Substitutions in a minibinder against a Haloarchaeobius TrkA-N domain-containing protein

The starting design is a helical minibinder of 73 residues, modelled against a TrkA-N domain-containing protein from Haloarchaeobius, possibly a single domain of it.

Target sequence: MKRLFYAVPSPNTEYDPGPWSRTAARTTSPPTMIQNPRGRDEPPVDAWYVLGGGPVGEQVARRLADVGLRARYVDDSHESSVVPSHEADPTDVQALETTGIGPGSTVVVATRHDRTNLLAAQLVRVHFDPDRIIVLANRPSSVRLFEEAGHESVCAATALSTGVAEAL

Starting binder sequence: MTIDEIYEKAEKLTEEEMVGESKKQVLAQLRLLKETQDEPDETPQELLKYFKVIAMQFPEFEEIYKELKELAQ

Predicted complex (target, then binder):
């Protein structure tokens, strides 16, 4: 039996990365450990799926993998040789059925178009019922609309401007 | 029937037939779709996929889906 076991965060770890870091900061509580310490790697439990985004989406998936999450990249317009990936259109339900998305998954919708991101998020919610959907808002005005539509949203412009400001 | 008329019909249906969180969510979805219409894309085809999904959740949208399907042929 193969156990799927991401690196155990130190109970006293410094938490520097954002909310998707597996490394707990010096917080009031340790991260909840997945009981599946070396579970079966097919199907992945609690996997993160990054839908679309080309090179940007791949980098998101790589960053998630770097912090110890089980990350998969799903796109039909870009291939990755570094991150486990599926060739699929993010808006094609039949193609997505083969990826393993389902209850227990977190899905990050990261295409370059907010229309596509809404459609993919709605399809994923209705057909796969993942635990969490995070939607990239390419337009700042879309953040609130995605949130009102019932989706967690991350603003691309805020992420970019924060990165530039940190280079000061 | 035009795309704008589809949106108007969908918004009216939502305002009149839906309540609570579902109403709020669908109105936000429709507003997002309207605000992104300036993208060069397969708008009738993407919109058709959206309305197929919404009609699966809310049968009241079945007629709008069929009307859009004819427009997107």

Residues numbered above 73 are the target's, and the rest are the binder's unless stated otherwise. Binder helix 2 lies across two target helices, with Ala28 against Glu148 and Ala149, and Leu32 among Asp114, Leu118, Leu145 and Phe146. In the following loop, Asp38 and Glu39 form salt bridges with Arg139. On helix 3, Glu46 pairs with Arg115, while Val53 meets Gln122, Leu123 and Val126.

All structures and effects here are computed, and a model's assessment of the interface, rather than an experiment, decides each outcome. Every round modifies the best design so far and is compared with it.

Round 1. Leu32 to Arg makes predicted binding much weaker. Leucine occupies a largely hydrophobic patch formed by Leu118, Leu145 and Phe146, whereas the arginine variant cannot be placed reliably on the target. Burying a charge there is probably too costly, even with Asp114 nearby.

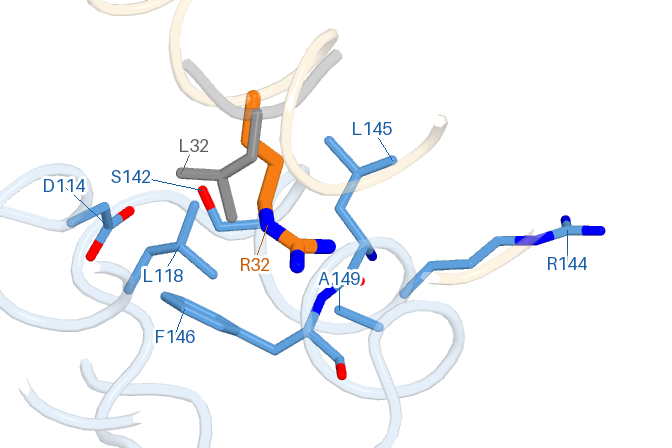
Leu32 to Arg, overlaid on the earlier pose near target Leu118, Leu145 and Phe146, with the old side chain gray, the new one orange and target residues blue. Only one of the repeated predictions is pictured each time, with dashes for its possible hydrogen bonds; some don't hold up in repeat predictions, and the text doesn't count them.

Round 2. With Val53 changed to Tyr, predicted affinity falls. The ring keeps Gln122 and Leu123 but exchanges Val126 for Leu119. The binder also moves, taking Ala28 away from Glu148 and Ala149, which suggests that tyrosine is too bulky for the original fit.

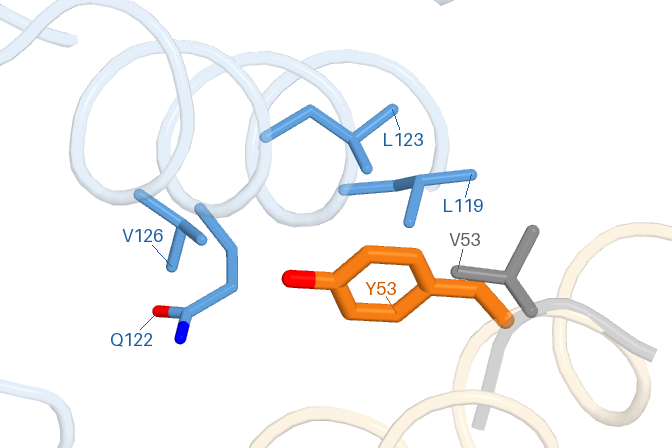
Val53 to Tyr beside target Leu119, Gln122, Leu123 and Val126, with the old binder overlaid on the new pose.

Round 3. Ala28 to Arg underperforms badly in silico. Alanine sits close against Glu148 and Ala149, while arginine ends up near the positively charged Arg125 in a displaced binder. Crowding and charge repulsion may both contribute.

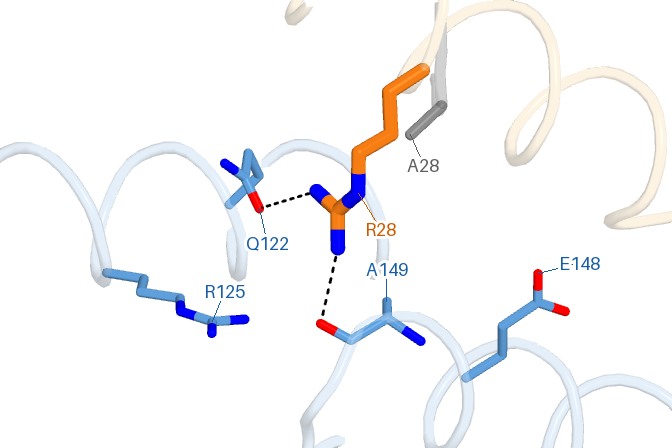
Ala28 to Arg near target Arg125, Glu148 and Ala149, with the old binder overlaid on the new pose.

Round 4. Leu32 to Phe, together with Thr36 to Ala, leaves predicted binding essentially unchanged. Phenylalanine meets the same target residues as leucine, consistent with a site that accepts hydrophobic groups. Ala36 retains Arg115 but no longer reaches Arg139, and Glu39 loses its salt bridge there. The separate effects are unresolved, and the starting design remains the best design so far.

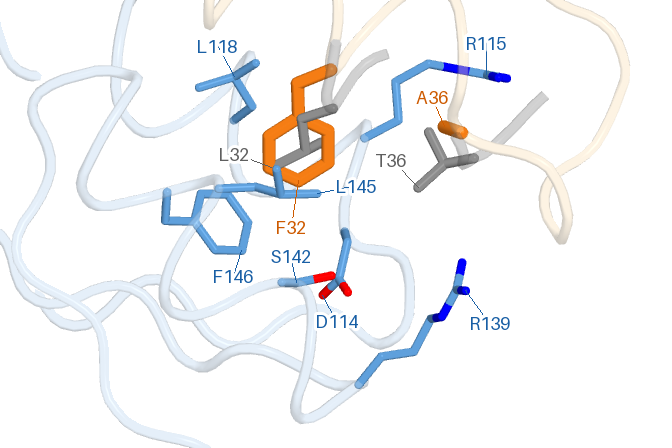
Leu32 to Phe and Thr36 to Ala, with target Arg115, Leu118, Arg139, Leu145 and Phe146.

Round 5. Predicted binding is weaker when Lys24 becomes Leu. Lysine only grazes Glu148, and leucine is similarly peripheral to Glu148 and Ala149. The binder nevertheless repositions, and Ala28 loses both of these residues. A positive charge may help beside Glu148, although such faint contact is limited evidence.

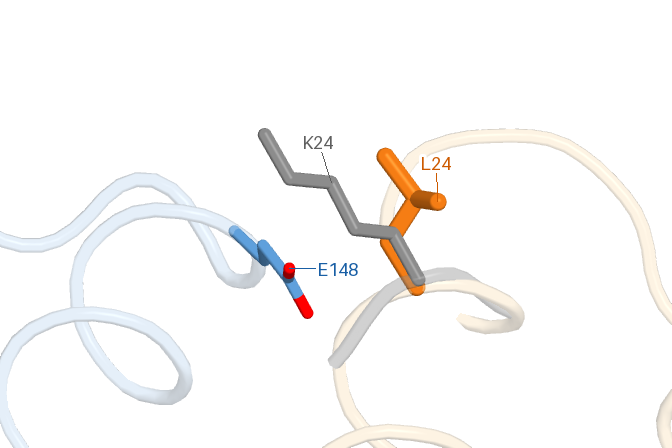
Lys24 to Leu near target Glu148, with the old binder overlaid on the new pose.

Round 6. Ala28 to Pro and Glu46 to Asp together lower predicted affinity sharply. Pro28 keeps alanine's contacts and adds Leu145, but proline lacks the backbone amide hydrogen that a helix needs. Asp46, a methylene shorter than glutamate, loses the salt bridge to Arg115. Either change could account for the decline.

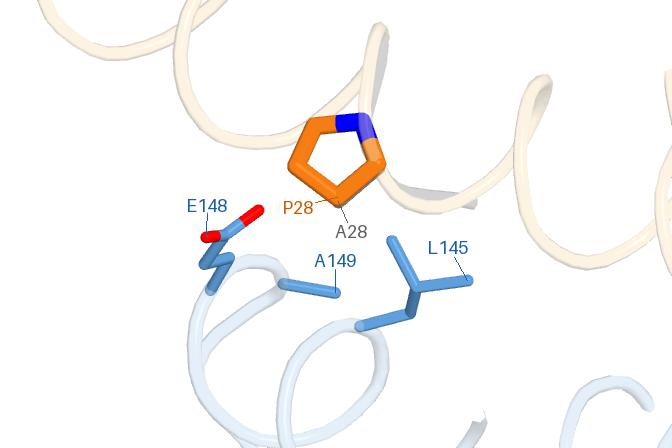
Ala28 to Pro beside target Leu145, Glu148 and Ala149.

Round 7. The variant combining Arg31 to Lys with Asp41 to Glu outperforms the starting design in silico. On helix 2, Lys31 rests against Leu145 as arginine did. In the loop, Asp41 brushes Arg115, whereas Glu41 has no persistent partner, and the salt bridges from Asp38 and Glu39 to Arg139 disappear. These contacts do not explain the gain, and neither substitution can be credited alone. Both are carried forward.

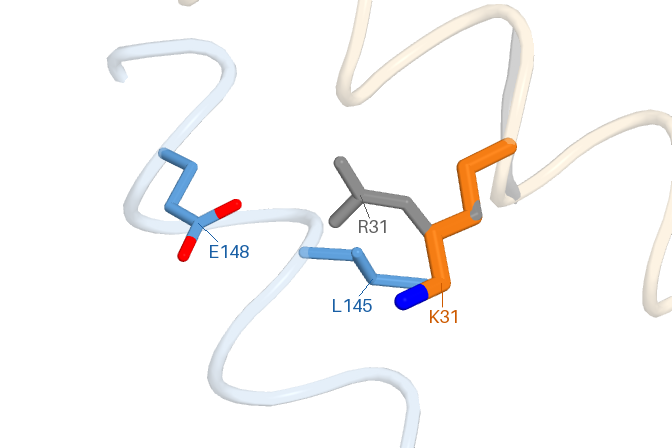
Arg31 to Lys beside target Leu145 and Glu148.

Round 8. Predicted affinity falls with Glu21 to Asp and Glu39 to Gln. Position 21, on helix 2, trades a faint contact with Glu148 for one with target Thr13. Gln39 loses the light contacts that glutamate makes with His113 and Arg115, and the binder settles differently. Removing a negative charge near Arg115 may be unfavorable, but the pair does not isolate that effect.

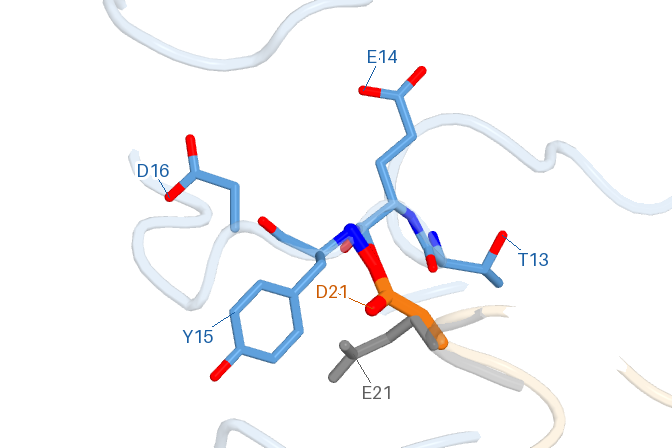
Glu21 to Asp near target Thr13, Glu14, Tyr15 and Asp16, with the old binder overlaid on the new pose.

Round 9. Glu21 to Asp, now paired with Leu33 to Asn, gives weaker predicted binding. Asp21 makes no lasting contact. On helix 2, Asn33 still touches Arg115 but loses Leu118 and the backbone hydrogen bond to Arg115, and the binder changes position. A small polar side chain probably covers Leu118 poorly, though Asp21 may share responsibility.

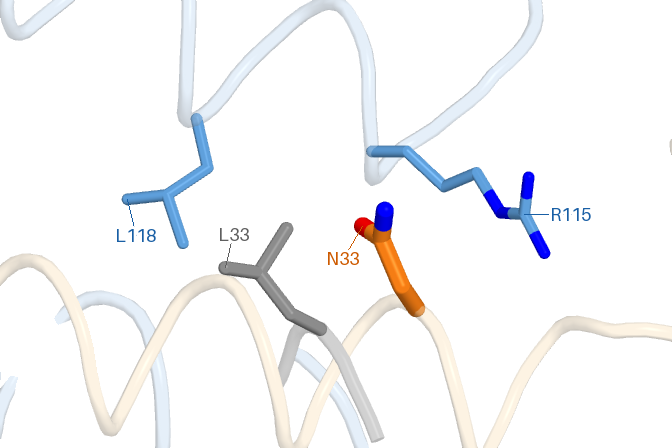
Leu33 to Asn beside target Arg115 and Leu118.

Round 10. Leu32 to Phe, this time alone, underperforms in silico. The ring again retains leucine's partners, but neighboring Gln29 no longer rests against Leu118 and Gln122. The larger group may disturb the fit around it. The neutral result in round 4 came with Ala36 and a different parent, so it does not establish that the two residues are interchangeable.

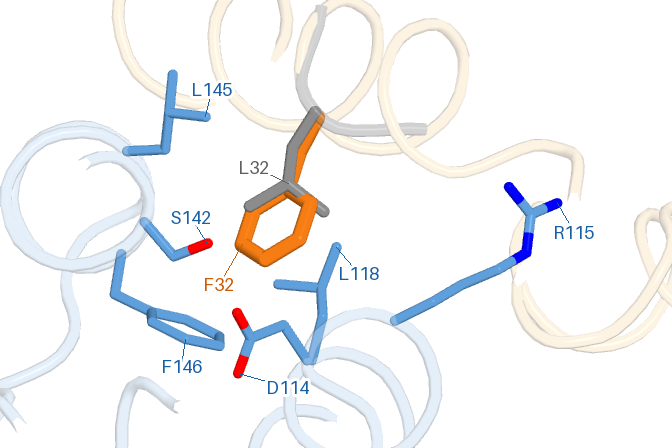
Leu32 to Phe among target Asp114, Leu118, Leu145 and Phe146, with the old binder overlaid on the new pose.

Round 11. Pro40 to Met makes predicted binding stronger. Proline contacts His113, whereas methionine lies against Arg115. Elsewhere in the loop, Asp38 regains its salt bridge to Arg139, and Glu39 hydrogen-bonds to the backbone of Asp114 despite approaching its negative side chain. Methionine's long, flexible chain plausibly suits the aliphatic part of Arg115 and helps the loop settle. Met40 joins Lys31 and Glu41 in the best design so far.

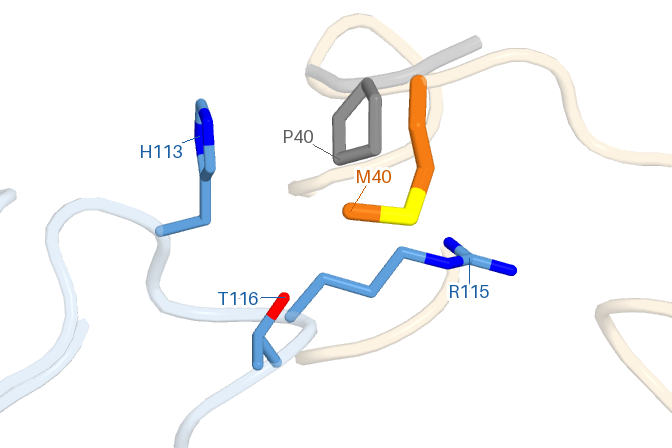
Pro40 to Met near target His113, Arg115 and Thr116.

Round 12. Replacing Met40 with Ala and Tyr50 with Asn lowers predicted affinity. Ala40 no longer reaches Arg115. On helix 3, Tyr50 lies against Arg115 and Leu119 and hydrogen-bonds to the Arg115 backbone, while asparagine only skims these residues. The Glu46 salt bridge is also lost. Both smaller side chains leave Arg115 less enclosed, a likely cause that cannot be assigned to either alone.

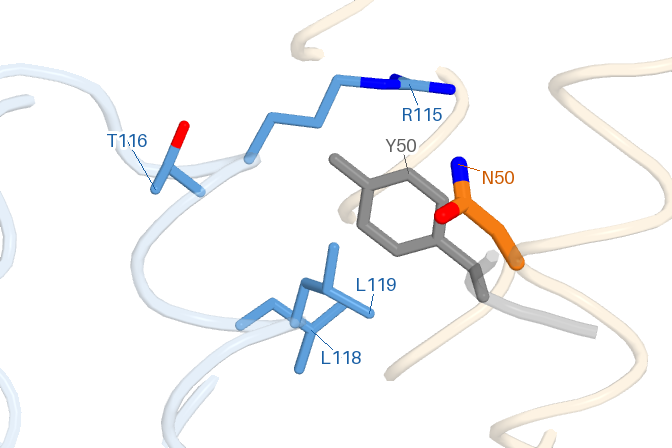
Tyr50 to Asn beside target Arg115, Thr116, Leu118 and Leu119.

Round 13. Predicted binding is far weaker with Glu46 to Asp and Tyr50 to Pro. Asp46 again fails to reach Arg115, and Pro50 keeps only a trace of contact with Leu119. Helix 3 thus gives up both a salt bridge and aromatic packing, and proline may also distort it.

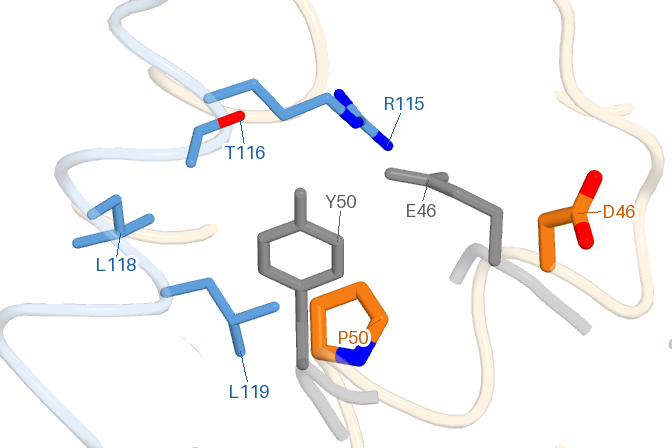
Tyr50 to Pro and Glu46 to Asp near target Arg115 and Leu119.

Round 14. The Leu33 to Tyr variant underperforms in silico. Tyrosine preserves contact with Arg115 and Leu118, but this position's backbone hydrogen bond to Arg115 is lost, and Glu42 and Glu46 lie less closely against that arginine. Taken with round 9, this suggests that the site prefers a hydrophobic side chain of moderate size.

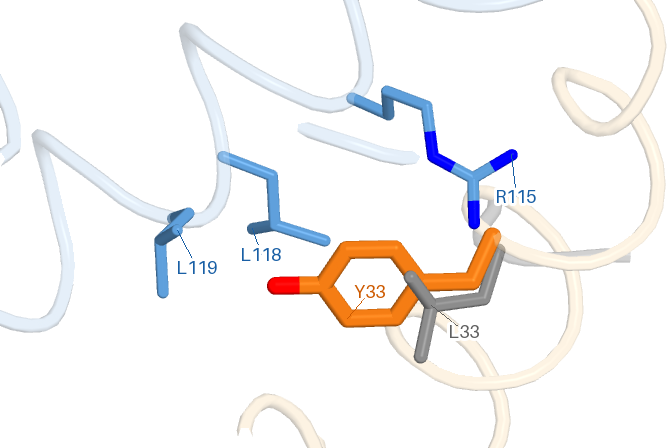
Leu33 to Tyr beside target Arg115, Leu118 and Leu119.

Round 15. Shortening Glu39 to Asp causes a large fall in predicted affinity. In this design, glutamate touches His113, hydrogen-bonds to the backbones of Asp114 and Arg115, and pairs with Arg139. Aspartate keeps only the salt bridge, and Asp38 loses its own. Since the charge is unchanged, the reach to the target backbone appears to matter.

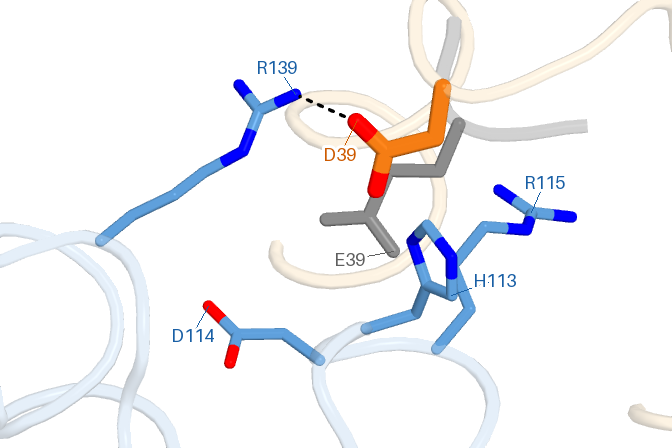
Glu39 to Asp among target His113, Asp114, Arg115 and Arg139.

Round 16. Gln25 to Glu, combined with Glu42 to Arg, makes predicted binding much weaker. On helix 2, Glu25 retains glutamine's contact with Ala149. In the loop, Arg42 abandons the packing and salt bridge that glutamate makes with Arg115. Repulsion between the arginines is a plausible cause, although the new negative charge at position 25 may also contribute.

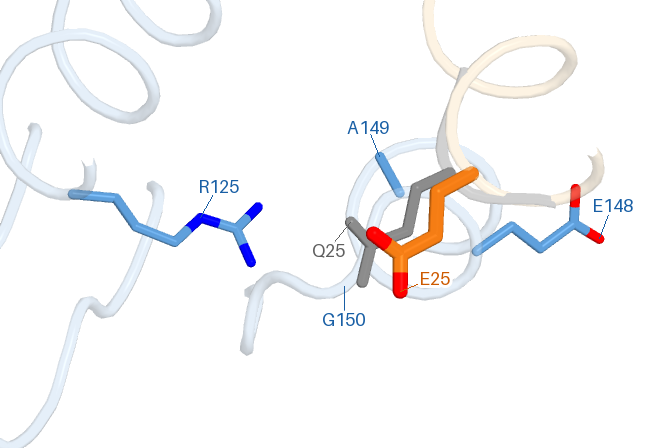
Gln25 to Glu near target Arg125, Glu148, Ala149 and Gly150.

Round 17. Predicted affinity drops steeply when Met40 becomes Leu. Leucine contacts His113 instead of Arg115, as proline did, and Glu42 also loses its packing against Arg115. Hydrophobicity alone therefore seems insufficient. Methionine's unbranched length may provide a fit that proline, alanine and leucine cannot.

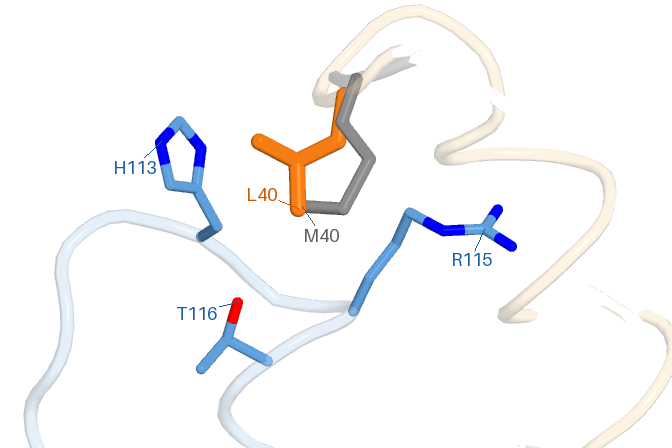
Met40 to Leu near target His113, Arg115 and Thr116.

Round 18. Glu42 to Gly strongly underperforms in silico. Removing the side chain eliminates its salt bridge and packing with Arg115, and Thr36 loses its hydrogen bond to the same residue. Gln37 gains one, evidently without compensating. This single substitution supports a role for the glutamate, though glycine may also loosen the loop.

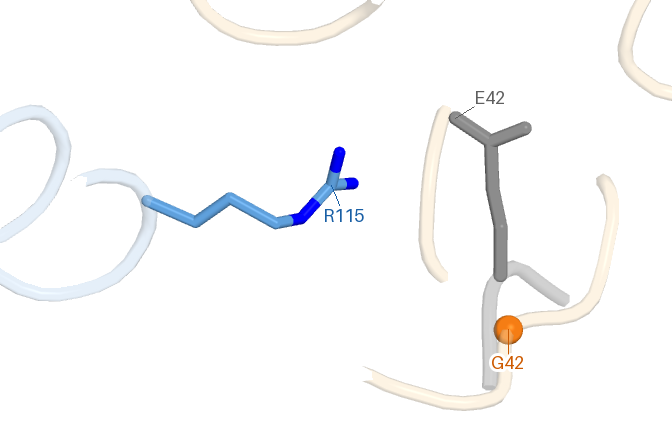
Glu42 to Gly beside target Arg115.

The best design overall is that of round 11, carrying Arg31 to Lys, Pro40 to Met and Asp41 to Glu. Its predicted binding is much stronger than that of the starting design, and its interface is modelled with confidence.

Final binder sequence: MTIDEIYEKAEKLTEEEMVGESKKQVLAQLKLLKETQDEMEETPQELLKYFKVIAMQFPEFEEIYKELKELAQ

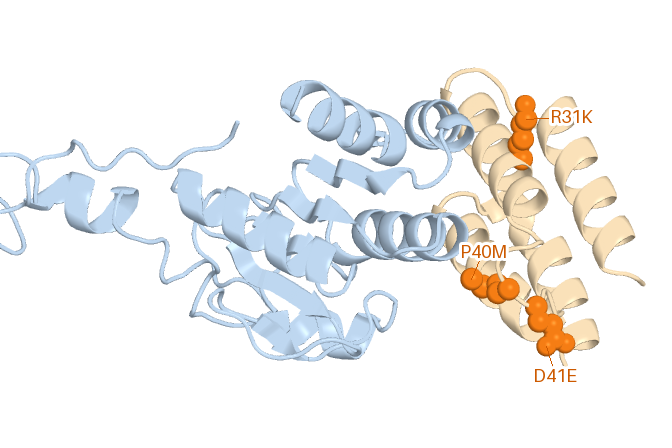
The final complex, with the target pale blue, the binder pale orange and side chains that differ from the start shown as orange spheres.

The predictions favor a binder that surrounds target Arg115 with both acidic and nonpolar groups. Glu42 and Glu46 supply salt bridges, while Leu33, Met40 and Tyr50 lie along the arginine. Glu39 needs its full length to reach the target backbone while pairing with Arg139. The evidence is most direct at positions 33, 39, 40 and 42, since positions 46 and 50 change only in paired substitutions.

Along the target helices, the predictions favor compact nonpolar side chains: alanine at 28 against Glu148 and Ala149, leucine at 32 against Leu118, Leu145 and Phe146, and valine at 53 against Leu123 and Val126. At the edge, lysine is preferred to leucine at 24, and Lys31 and Glu41 are supported only as a pair. The models argue against arginine at 28 or 32, aromatic enlargement at 32, 33 or 53, leucine at 40, and shortening or reversing the acidic side chains around Arg115. Proline within the contacting helices is also best avoided, although it appears only alongside another substitution.